Minibinder design against a bacterial histidine kinase

Target sequence: MEPTELSVEWVCRRIVEEAHDAVIFADREGKIRLWNTGAEETFGYTAEEALGQSLDLIIPEKHRPSHWAGYYWVMETGVTRYGRDLLKVPALRKDGRRISIEFTIVPVKDGTGRMLGIAAIIRDVTRRWEEEKALRTRLAELEARLTATD

Starting binder, 71 residues: DEEDEEDDLEVMVTHLMSVKGYKSEGKEKGIEEYKKIIAKSSEKLVKQFDVVLENVDKYSYDELLELARKV

Modelled complex:
Amino acid sequence: MEPTELSVEWVCRRIVEEAHDAVIFADREGKIRLWNTGAEETFGYTAEEALGQSLDLIIPEKHRPSHWAGYYWVMETGVTRYGRDLLKVPALRKDGRRISIEFTIVPVKDGTGRMLGIAAIIRDVTRRWEEEKALRTRLAELEARLTATD
Amino acid sequence: DEEDEEDDLEVMVTHLMSVKGYKSEGKEKGIEEYKKIIAKSSEKLVKQFDVVLENVDKYSYDELLELARKV
């Protein structure tokens, strides 16, 4: 639909498509159905490359079993509190680089309350994560020196 | 390595946050299944899991992560 006047739906679609935070939607099987500009920037895959693919695309291999154990359970039960909690995990870019992401999720249900999938709103926080880790490492080193200086 | 250990903690805490406030039989089974997965890789991570799970309803993500680090 090409609006001749502003509509809430058109504005919402433009906001989602052009946001620099990543916005992803995955269906009940974990297949990517929405991948905005922010997702292309964050993960390095174009929408054409990501659409229809599994979320495995961005999940480090060692963490895939735990991810899918939780994902399937939520899809079958419809029980989730994800919408309020800020979640943090490692992820992978197309070029193989590890990033740290911070995100909230939006469960998407049909009119009967059945889960259609989960959307995520994601920010790349890799620089902050690295800085925090370096500080923790430095504090631990300093504490060790203080206990050893007797 | 240290990056892998921190990543493992973050993934574990994130998983346990999903059960915050829920004690359904279905979530308990998922929790048990996840614990079996991590038990194959690290005895320390299992101890950290137990501490986080015991406290998951009381604390924020960052607080739980700090609690886990002290184990």
């Amino acid at each position: 639909m090409e609006p001749t006047e502003l509509s809430v739906e058109w504005v919402c679609r433009r906001i989602v498509e052009e946001a620099h935070d990543a916005v992803i939607f995955a269906d009940r099987e974990g297949k990517i159905r929405l991948w905005n500009t922010g997702a292309e920037e964050t993960f390095g895959y174009t929408a054409e490359e990501a659409l229809g693919q599994s979320l495995d695309l961005i999940i480090p291999e060692k963490h895939r079993p735990s991810h899918w154990a939780g994902y399937y359970w939520v899809m079958e039960t419809g029980v989730t509190r994800y919408g309020r909690d800020l979640l943090k995990v490692p992820a992978l870019r197309k070029d193989g680089r590890r990033i740290s992401i911070e995100f909230t999720i939006v469960p998407v249900k049909d009119g009967t309350g059945r889960m259609l999938g989960i959307a995520a709103i994601i920010r790349d926080v890799t620089r902050r994560w690295e800085e925090e880790k370096a500080l923790r490492t430095r504090l631990a080193e300093l504490e060790a020196r203080l206990t050893a200086t007797d | 390595d240290e990056e892998d250990e921190e990543d493992d903690l973050e993934v574990m805490v994130t998983h346990l946050m999903s059960v915050k406030g829920y004690k359904s039989e279905g979530k308990e089974k998922g929790i048990e299944e996840y614990k079996k997965i991590i038990a194959k890789s690290s005895e320390k991570l299992v101890k950290q899991f137990d501490v986080v799970l015991e406290n998951v309803d009381k604390y924020s993500y960052d607080e739980l992560l700090e609690l886990a680090r002290k184990v």

The site on the histidine kinase includes a helix running through H63, S66 and W73, a loop from V79 to L86, strands bearing L87 to P90 and R98, and another helix carrying W129 and R136. The starting binder lays its first helix across this surface, with further contacts from the following loop and helices 2 and 4. All structures here are computational predictions, and every effect is calculated at the modelled interface rather than measured. Each design is compared with the parent sequence, meaning the best one so far.

The first design, D7→T/M17→N, scores below the starting sequence. Binder D7 lies against target P90 and forms a salt bridge with target R98. Threonine keeps only the proline contact, although binder D4 takes up the arginine. The shorter N17 loses most of methionine's contact with target D85. Either replacement could be responsible.

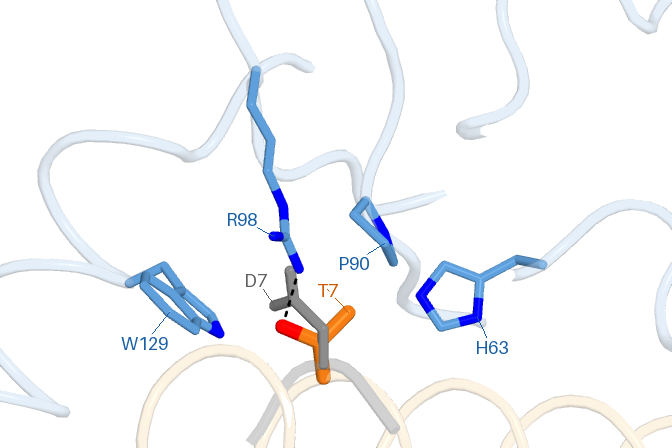
D7→T, with the old side chain in gray, the new one in orange, and target H63, P90, R98 and W129 in blue. These views use one predicted model apiece and draw its polar contacts as dashes; the discussion ignores those that don't recur across predictions.

D7→F/G26→F is disfavored by the calculation. F7 rests on target P90, R98 and W129, while the salt bridge again passes to binder D4. In the binder's loop, F26 reaches target W73 and T77, where glycine made little contact. The added surface may not repay the loss of the aspartate or of glycine's backbone freedom.

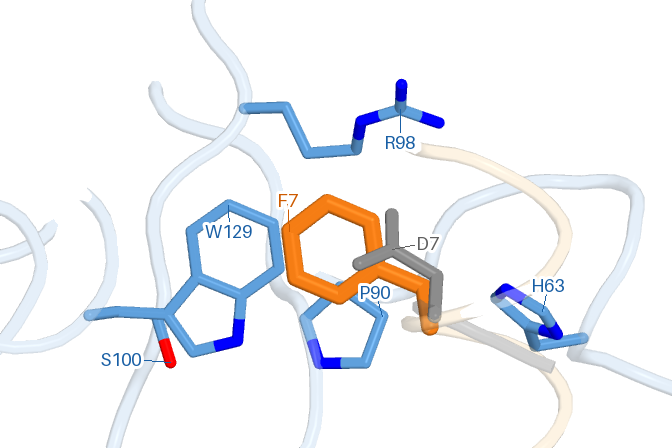
D7→F beside target H63, P90, R98 and W129.

For S18→L/Y22→V the predicted effect is positive, and this becomes the parent sequence. In helix 1, S18 sat against target Y82, whereas leucine lightly brushes target W73, T80 and I105. In the loop, V22 keeps tyrosine's contact with target V79 but gives up those with T80 and R81. Binder V19 now meets target W73. A nonpolar residue at 18 plausibly suits these largely hydrophobic surroundings, though this design does not separate the two replacements.

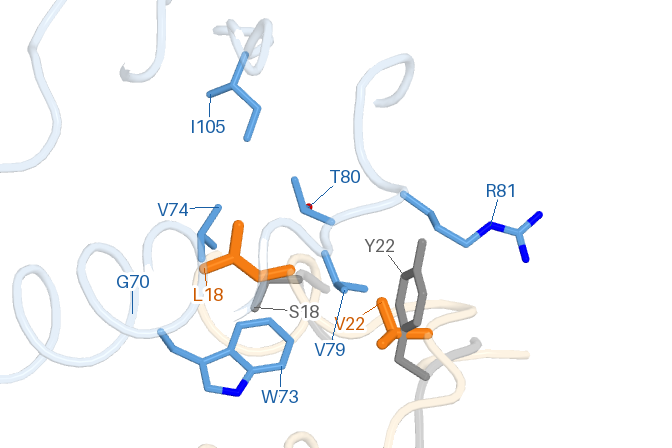
S18→L and Y22→V among target W73, V74, V79, T80, R81 and I105.

G26→F/Y61→D is predicted to be deleterious. F26 leans on target W73 and T77, but glycine's backbone hydrogen bond to W73 is gone. In helix 4, Y61 lay along target K88 and hydrogen-bonded to its backbone. Aspartate only grazes target L86 and is probably too short to do the same job.

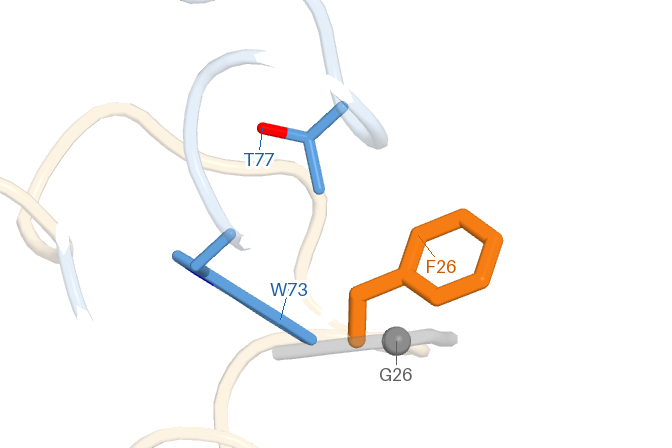
G26→F next to target W73 and T77.

L18→N, made alone, scores below the parent sequence. Asparagine hydrogen-bonds to target T80 and contacts target L87, where leucine made only glancing contacts. Because the two side chains are similar in size, the result suggests that nonpolar character matters more here than an added hydrogen bond.

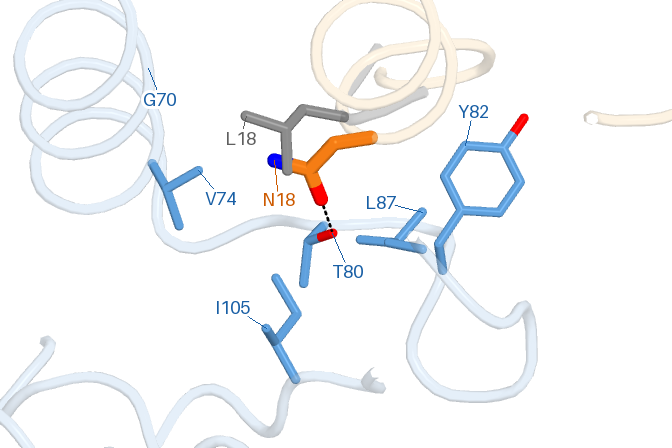
L18→N with target V74, T80, Y82, L87 and I105.

The calculation favors M17→F/Y59→K, and both replacements are carried forward. F17 covers target D85 and L87, as methionine did, perhaps more snugly with its flat, rigid ring. Nearby, binder Y61 gains a backbone hydrogen bond to target D85, and binder E10 and H15 reach target K88 and H67, respectively. Loop position 59 has no lasting contact with the target before or after, but an indirect contribution cannot be excluded.

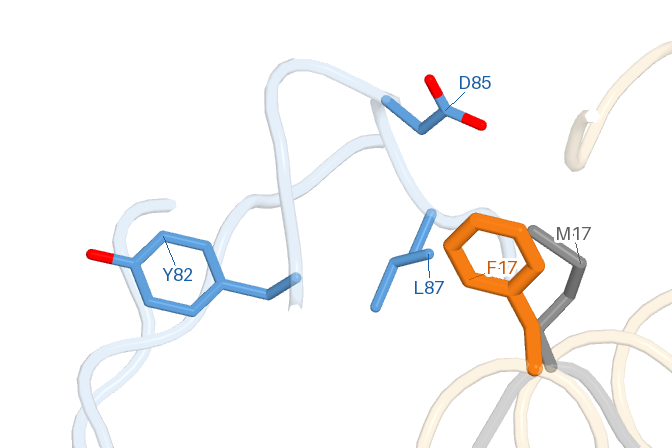
M17→F beside target Y82, D85 and L87.

V22→Q/Y61→E has a strongly negative predicted effect. Q22 trades valine's contacts with target T77 and T80 for W73 and V79, hydrogen-bonding to the latter's backbone. Y61 had spanned target D85, L87 and K88, with hydrogen bonds to D85 and K88, and glutamate hardly engages that stretch. Binder F17 also leaves target L87. Losing the tyrosine is the likelier cause, though it is not isolated.

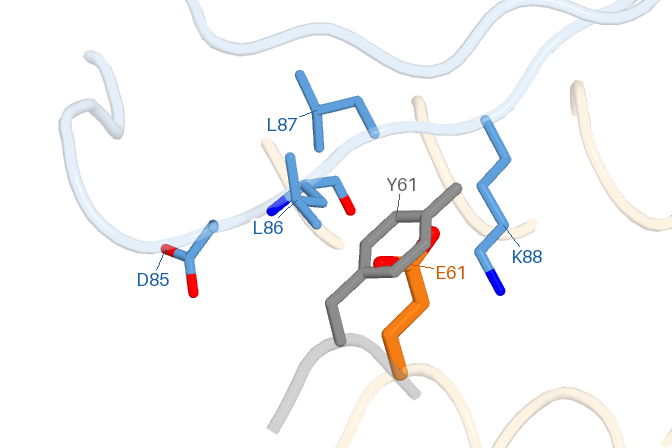
Y61→E with target D85, L86, L87 and K88.

E6→A/K27→E is predicted to be neutral, so the parent sequence stays. A6 still touches target W129 but cannot keep the salt bridge to target R136. In helix 2, position 27 rests on target W73 with either charge. Neither original charge appears essential, although new contacts elsewhere may compensate.

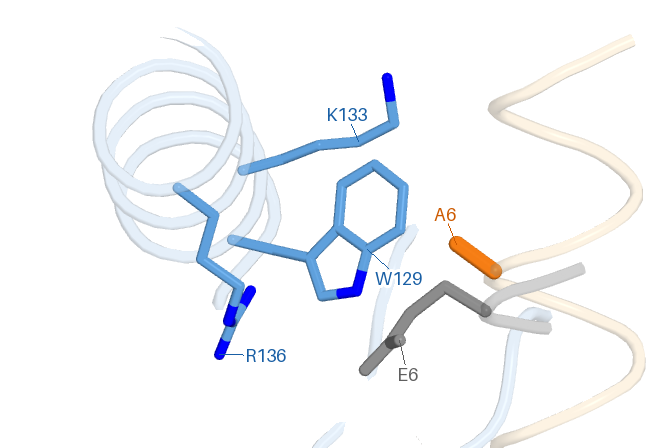
E6→A near target W129, K133 and R136.

E10→Q/G26→S scores about level with the parent sequence and is not kept. In helix 1, Q10 loses glutamate's hydrogen bond to target W129 and lies against target K88 and V89. S26 picks up target E76, while binder E6 loses its salt bridge to target R136. The gains and losses may simply balance.

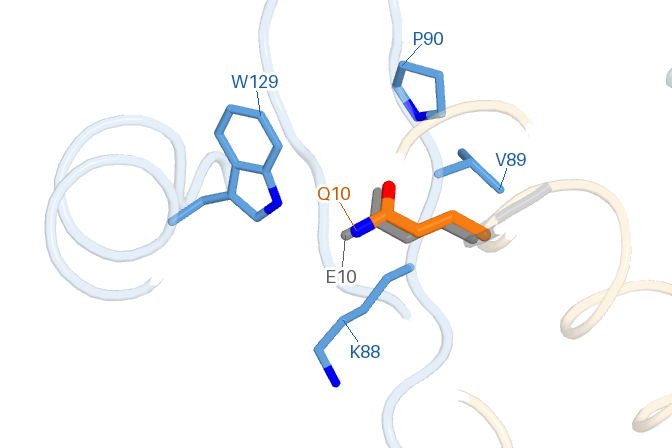
E10→Q with target K88, V89, P90 and W129.

H15→N/L18→W is disfavored. N15 exchanges histidine's contacts with target H67 and G70 for a hydrogen bond to S66. L18, which in this parent sequence sits among target V74, L87 and I105, gives way to a ring touching target Y71, V74, Y82 and I118. Binder Y61 comes away from target D85. Tryptophan may be too bulky, or the histidine may be missed.

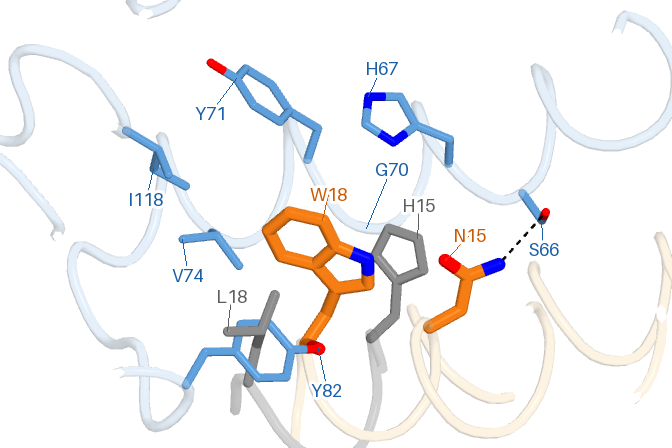
H15→N and L18→W among target S66, H67, Y71, V74, Y82 and I118.

With E10→Q/F17→I, the predicted effect is negative. Q10 again lacks the hydrogen bond to target W129. I17 retains target L87 but not D85, and binder Y61 loses its hydrogen bond to that aspartate. Since E10→Q was tolerated in another pairing, suspicion falls on the β-branched isoleucine or on the combination.

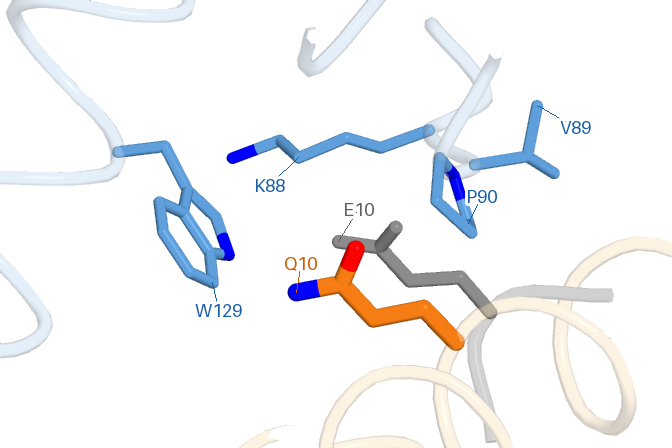
E10→Q alongside target K88, V89, P90 and W129.

T14→V/V19→I, both in helix 1, scores below the parent sequence. Valine has nearly threonine's shape and keeps the contacts with target L87 and V89, but it has no hydroxyl to bond to the backbone of target K88. I19 holds target W73 and loses V74. An unpartnered backbone group at the interface is a plausible cost, alongside the change at 19.

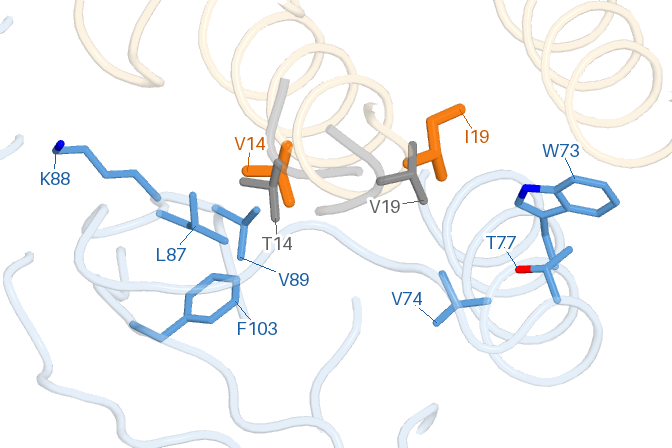
T14→V and V19→I with target W73, V74, L87, K88 and V89.

F17→M/V22→Y restores two starting residues and is predicted to be deleterious. M17 still touches target D85 and L87, yet binder Y61 loses target D85 and binder E10 loses target K88, undoing gains that arrived with M17→F/Y59→K. Y22 lies on target W73 instead of valine's T77 and T80. At least one of F17 and V22 therefore seems useful.

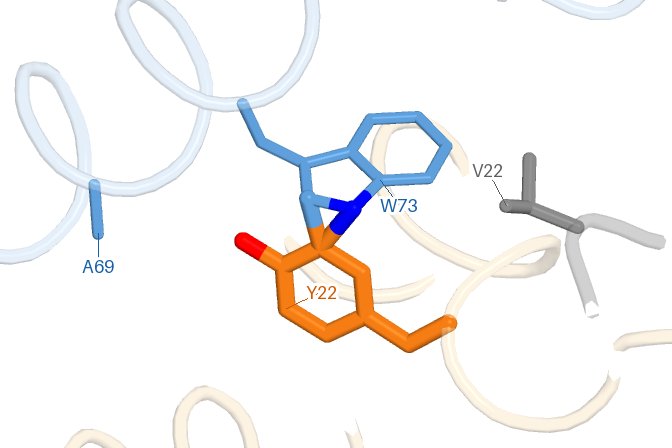
V22→Y near target A69 and W73, with the old binder superposed on the new pose.

I31→Y makes essentially no difference to the calculation and is not retained. In helix 2, isoleucine touches target W73, whereas tyrosine finds no stable partner on the target. That contact appears dispensable, or is offset by small adjustments elsewhere.

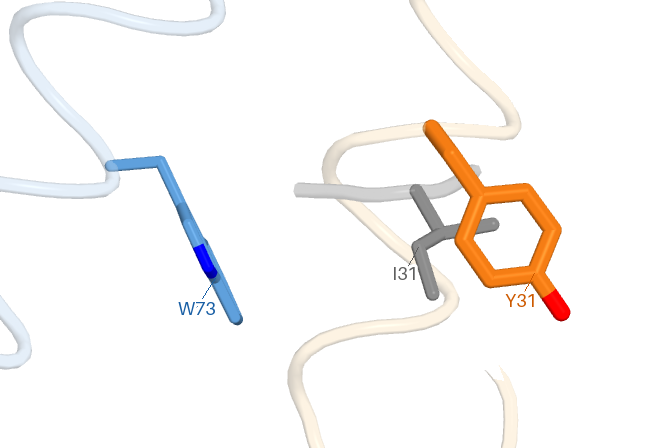
I31→Y with target W73.

D7→E/L18→E scores far below the parent sequence. E7 preserves the contact with target P90 and the salt bridge to R98, and adds target W129, although binder E3 loses the arginine. E18 keeps target L87 but loses V74 and I105. Placing a charge among hydrophobic residues is probably the larger penalty, in line with the result for L18→N.

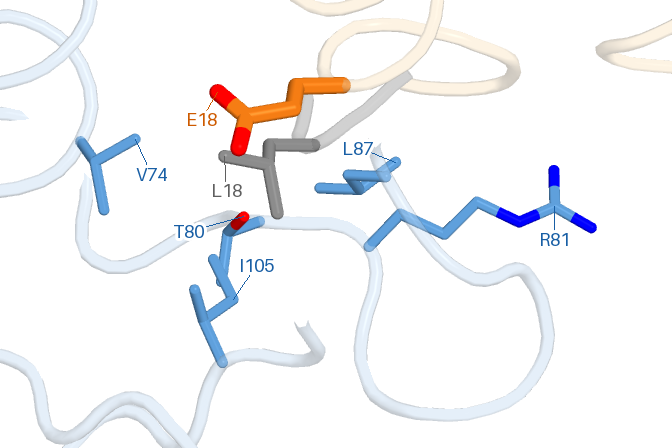
L18→E among target V74, T80, R81, L87 and I105.

Y61→R on its own is disfavored by the calculation. Arginine still touches target K88, hydrogen-bonds to the backbone of target L86 and forms a salt bridge with target E102. However, it gives up tyrosine's hydrogen bonds to target D85 and K88 and approaches the like-charged target R128. Binder D62 also loses its salt bridge to target K88. The new ion pair apparently cannot make up for the aromatic ring's fit along the strand.

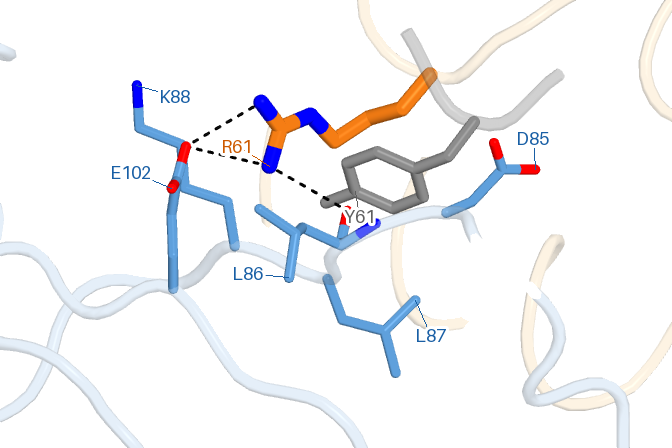
Y61→R with target D85, L86, L87, K88 and E102.

G30→L is predicted to be beneficial and joins the parent sequence. Glycine in helix 2 scarcely reaches target W73, while leucine settles against both A69 and W73. Binder G26 regains its backbone hydrogen bond to that tryptophan, though binder Y61 loses target D85 and binder L18 loses target I105. Leucine likely fills an open hydrophobic space, and it may also steady the helix better than glycine does.

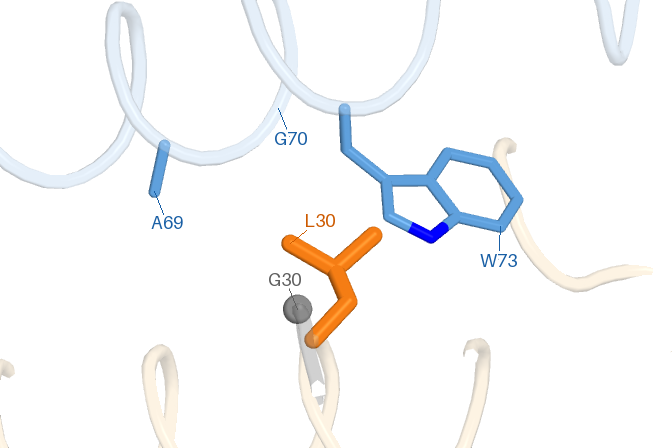
G30→L beside target A69, G70 and W73.

For F17→N/L18→I the predicted effect is neutral, and the parent sequence is unchanged. N17 only skims target Y82, D85 and L87. I18 keeps leucine's current contacts with target G70 and Y82 and exchanges V74 for W73, as might be expected of a similar aliphatic residue. The contacts do not explain why losing phenylalanine is tolerated here.

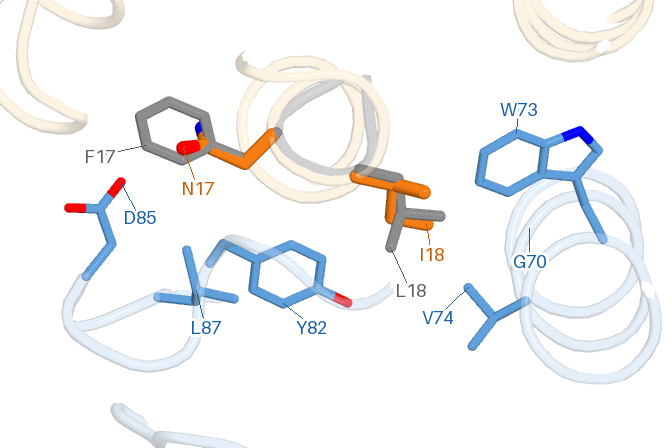
F17→N and L18→I with target G70, W73, V74, Y82, D85 and L87.

The best design overall carries M17→F/S18→L/Y22→V/G30→L/Y59→K. It scores far above the starting sequence, and its interface is predicted with confidence.

Final binder: DEEDEEDDLEVMVTHLFLVKGVKSEGKEKLIEEYKKIIAKSSEKLVKQFDVVLENVDKKSYDELLELARKV

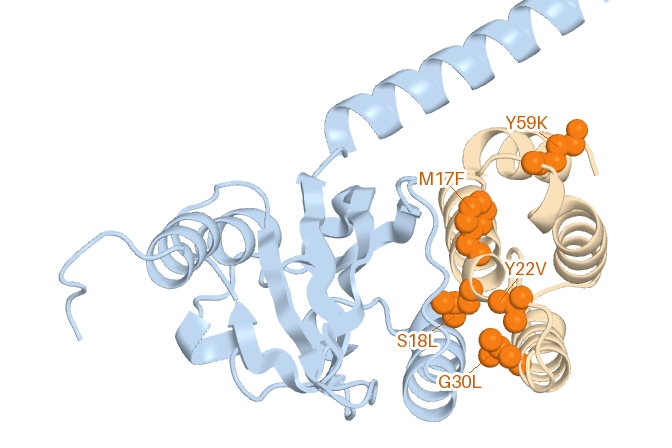
The final complex, with the target in pale blue, the binder in pale orange and side chains that differ from the start as orange spheres.

The predictions favor a binder that brings medium-sized aliphatic side chains to the target helix around A69, G70, W73 and V74. The clearest evidence is for leucine at binder positions 18 and 30, with isoleucine at 18 tolerated in one pairing. Along target L87 to V89, they favor tyrosine at binder position 61 and, less certainly, threonine at 14, each combining close packing with a hydrogen bond to the backbone of target K88. Binder F17 and V22 belong to favored combinations, but neither is tested alone, and F17 is not indispensable. Acidic binder residues complement the target's basic ones, with E3 and D7 facing target R98, D8 facing target K62 and D62 facing target K88. Binder positions 6, 27 and 31 appear more permissive.

The calculations argue against polar or charged residues at binder position 18 and charged residues at 61, even when these offer a new hydrogen bond or salt bridge. Tryptophan at 18, phenylalanine at 26 and replacements of D7 appear only in disfavored pairs, so they call for caution on weaker evidence.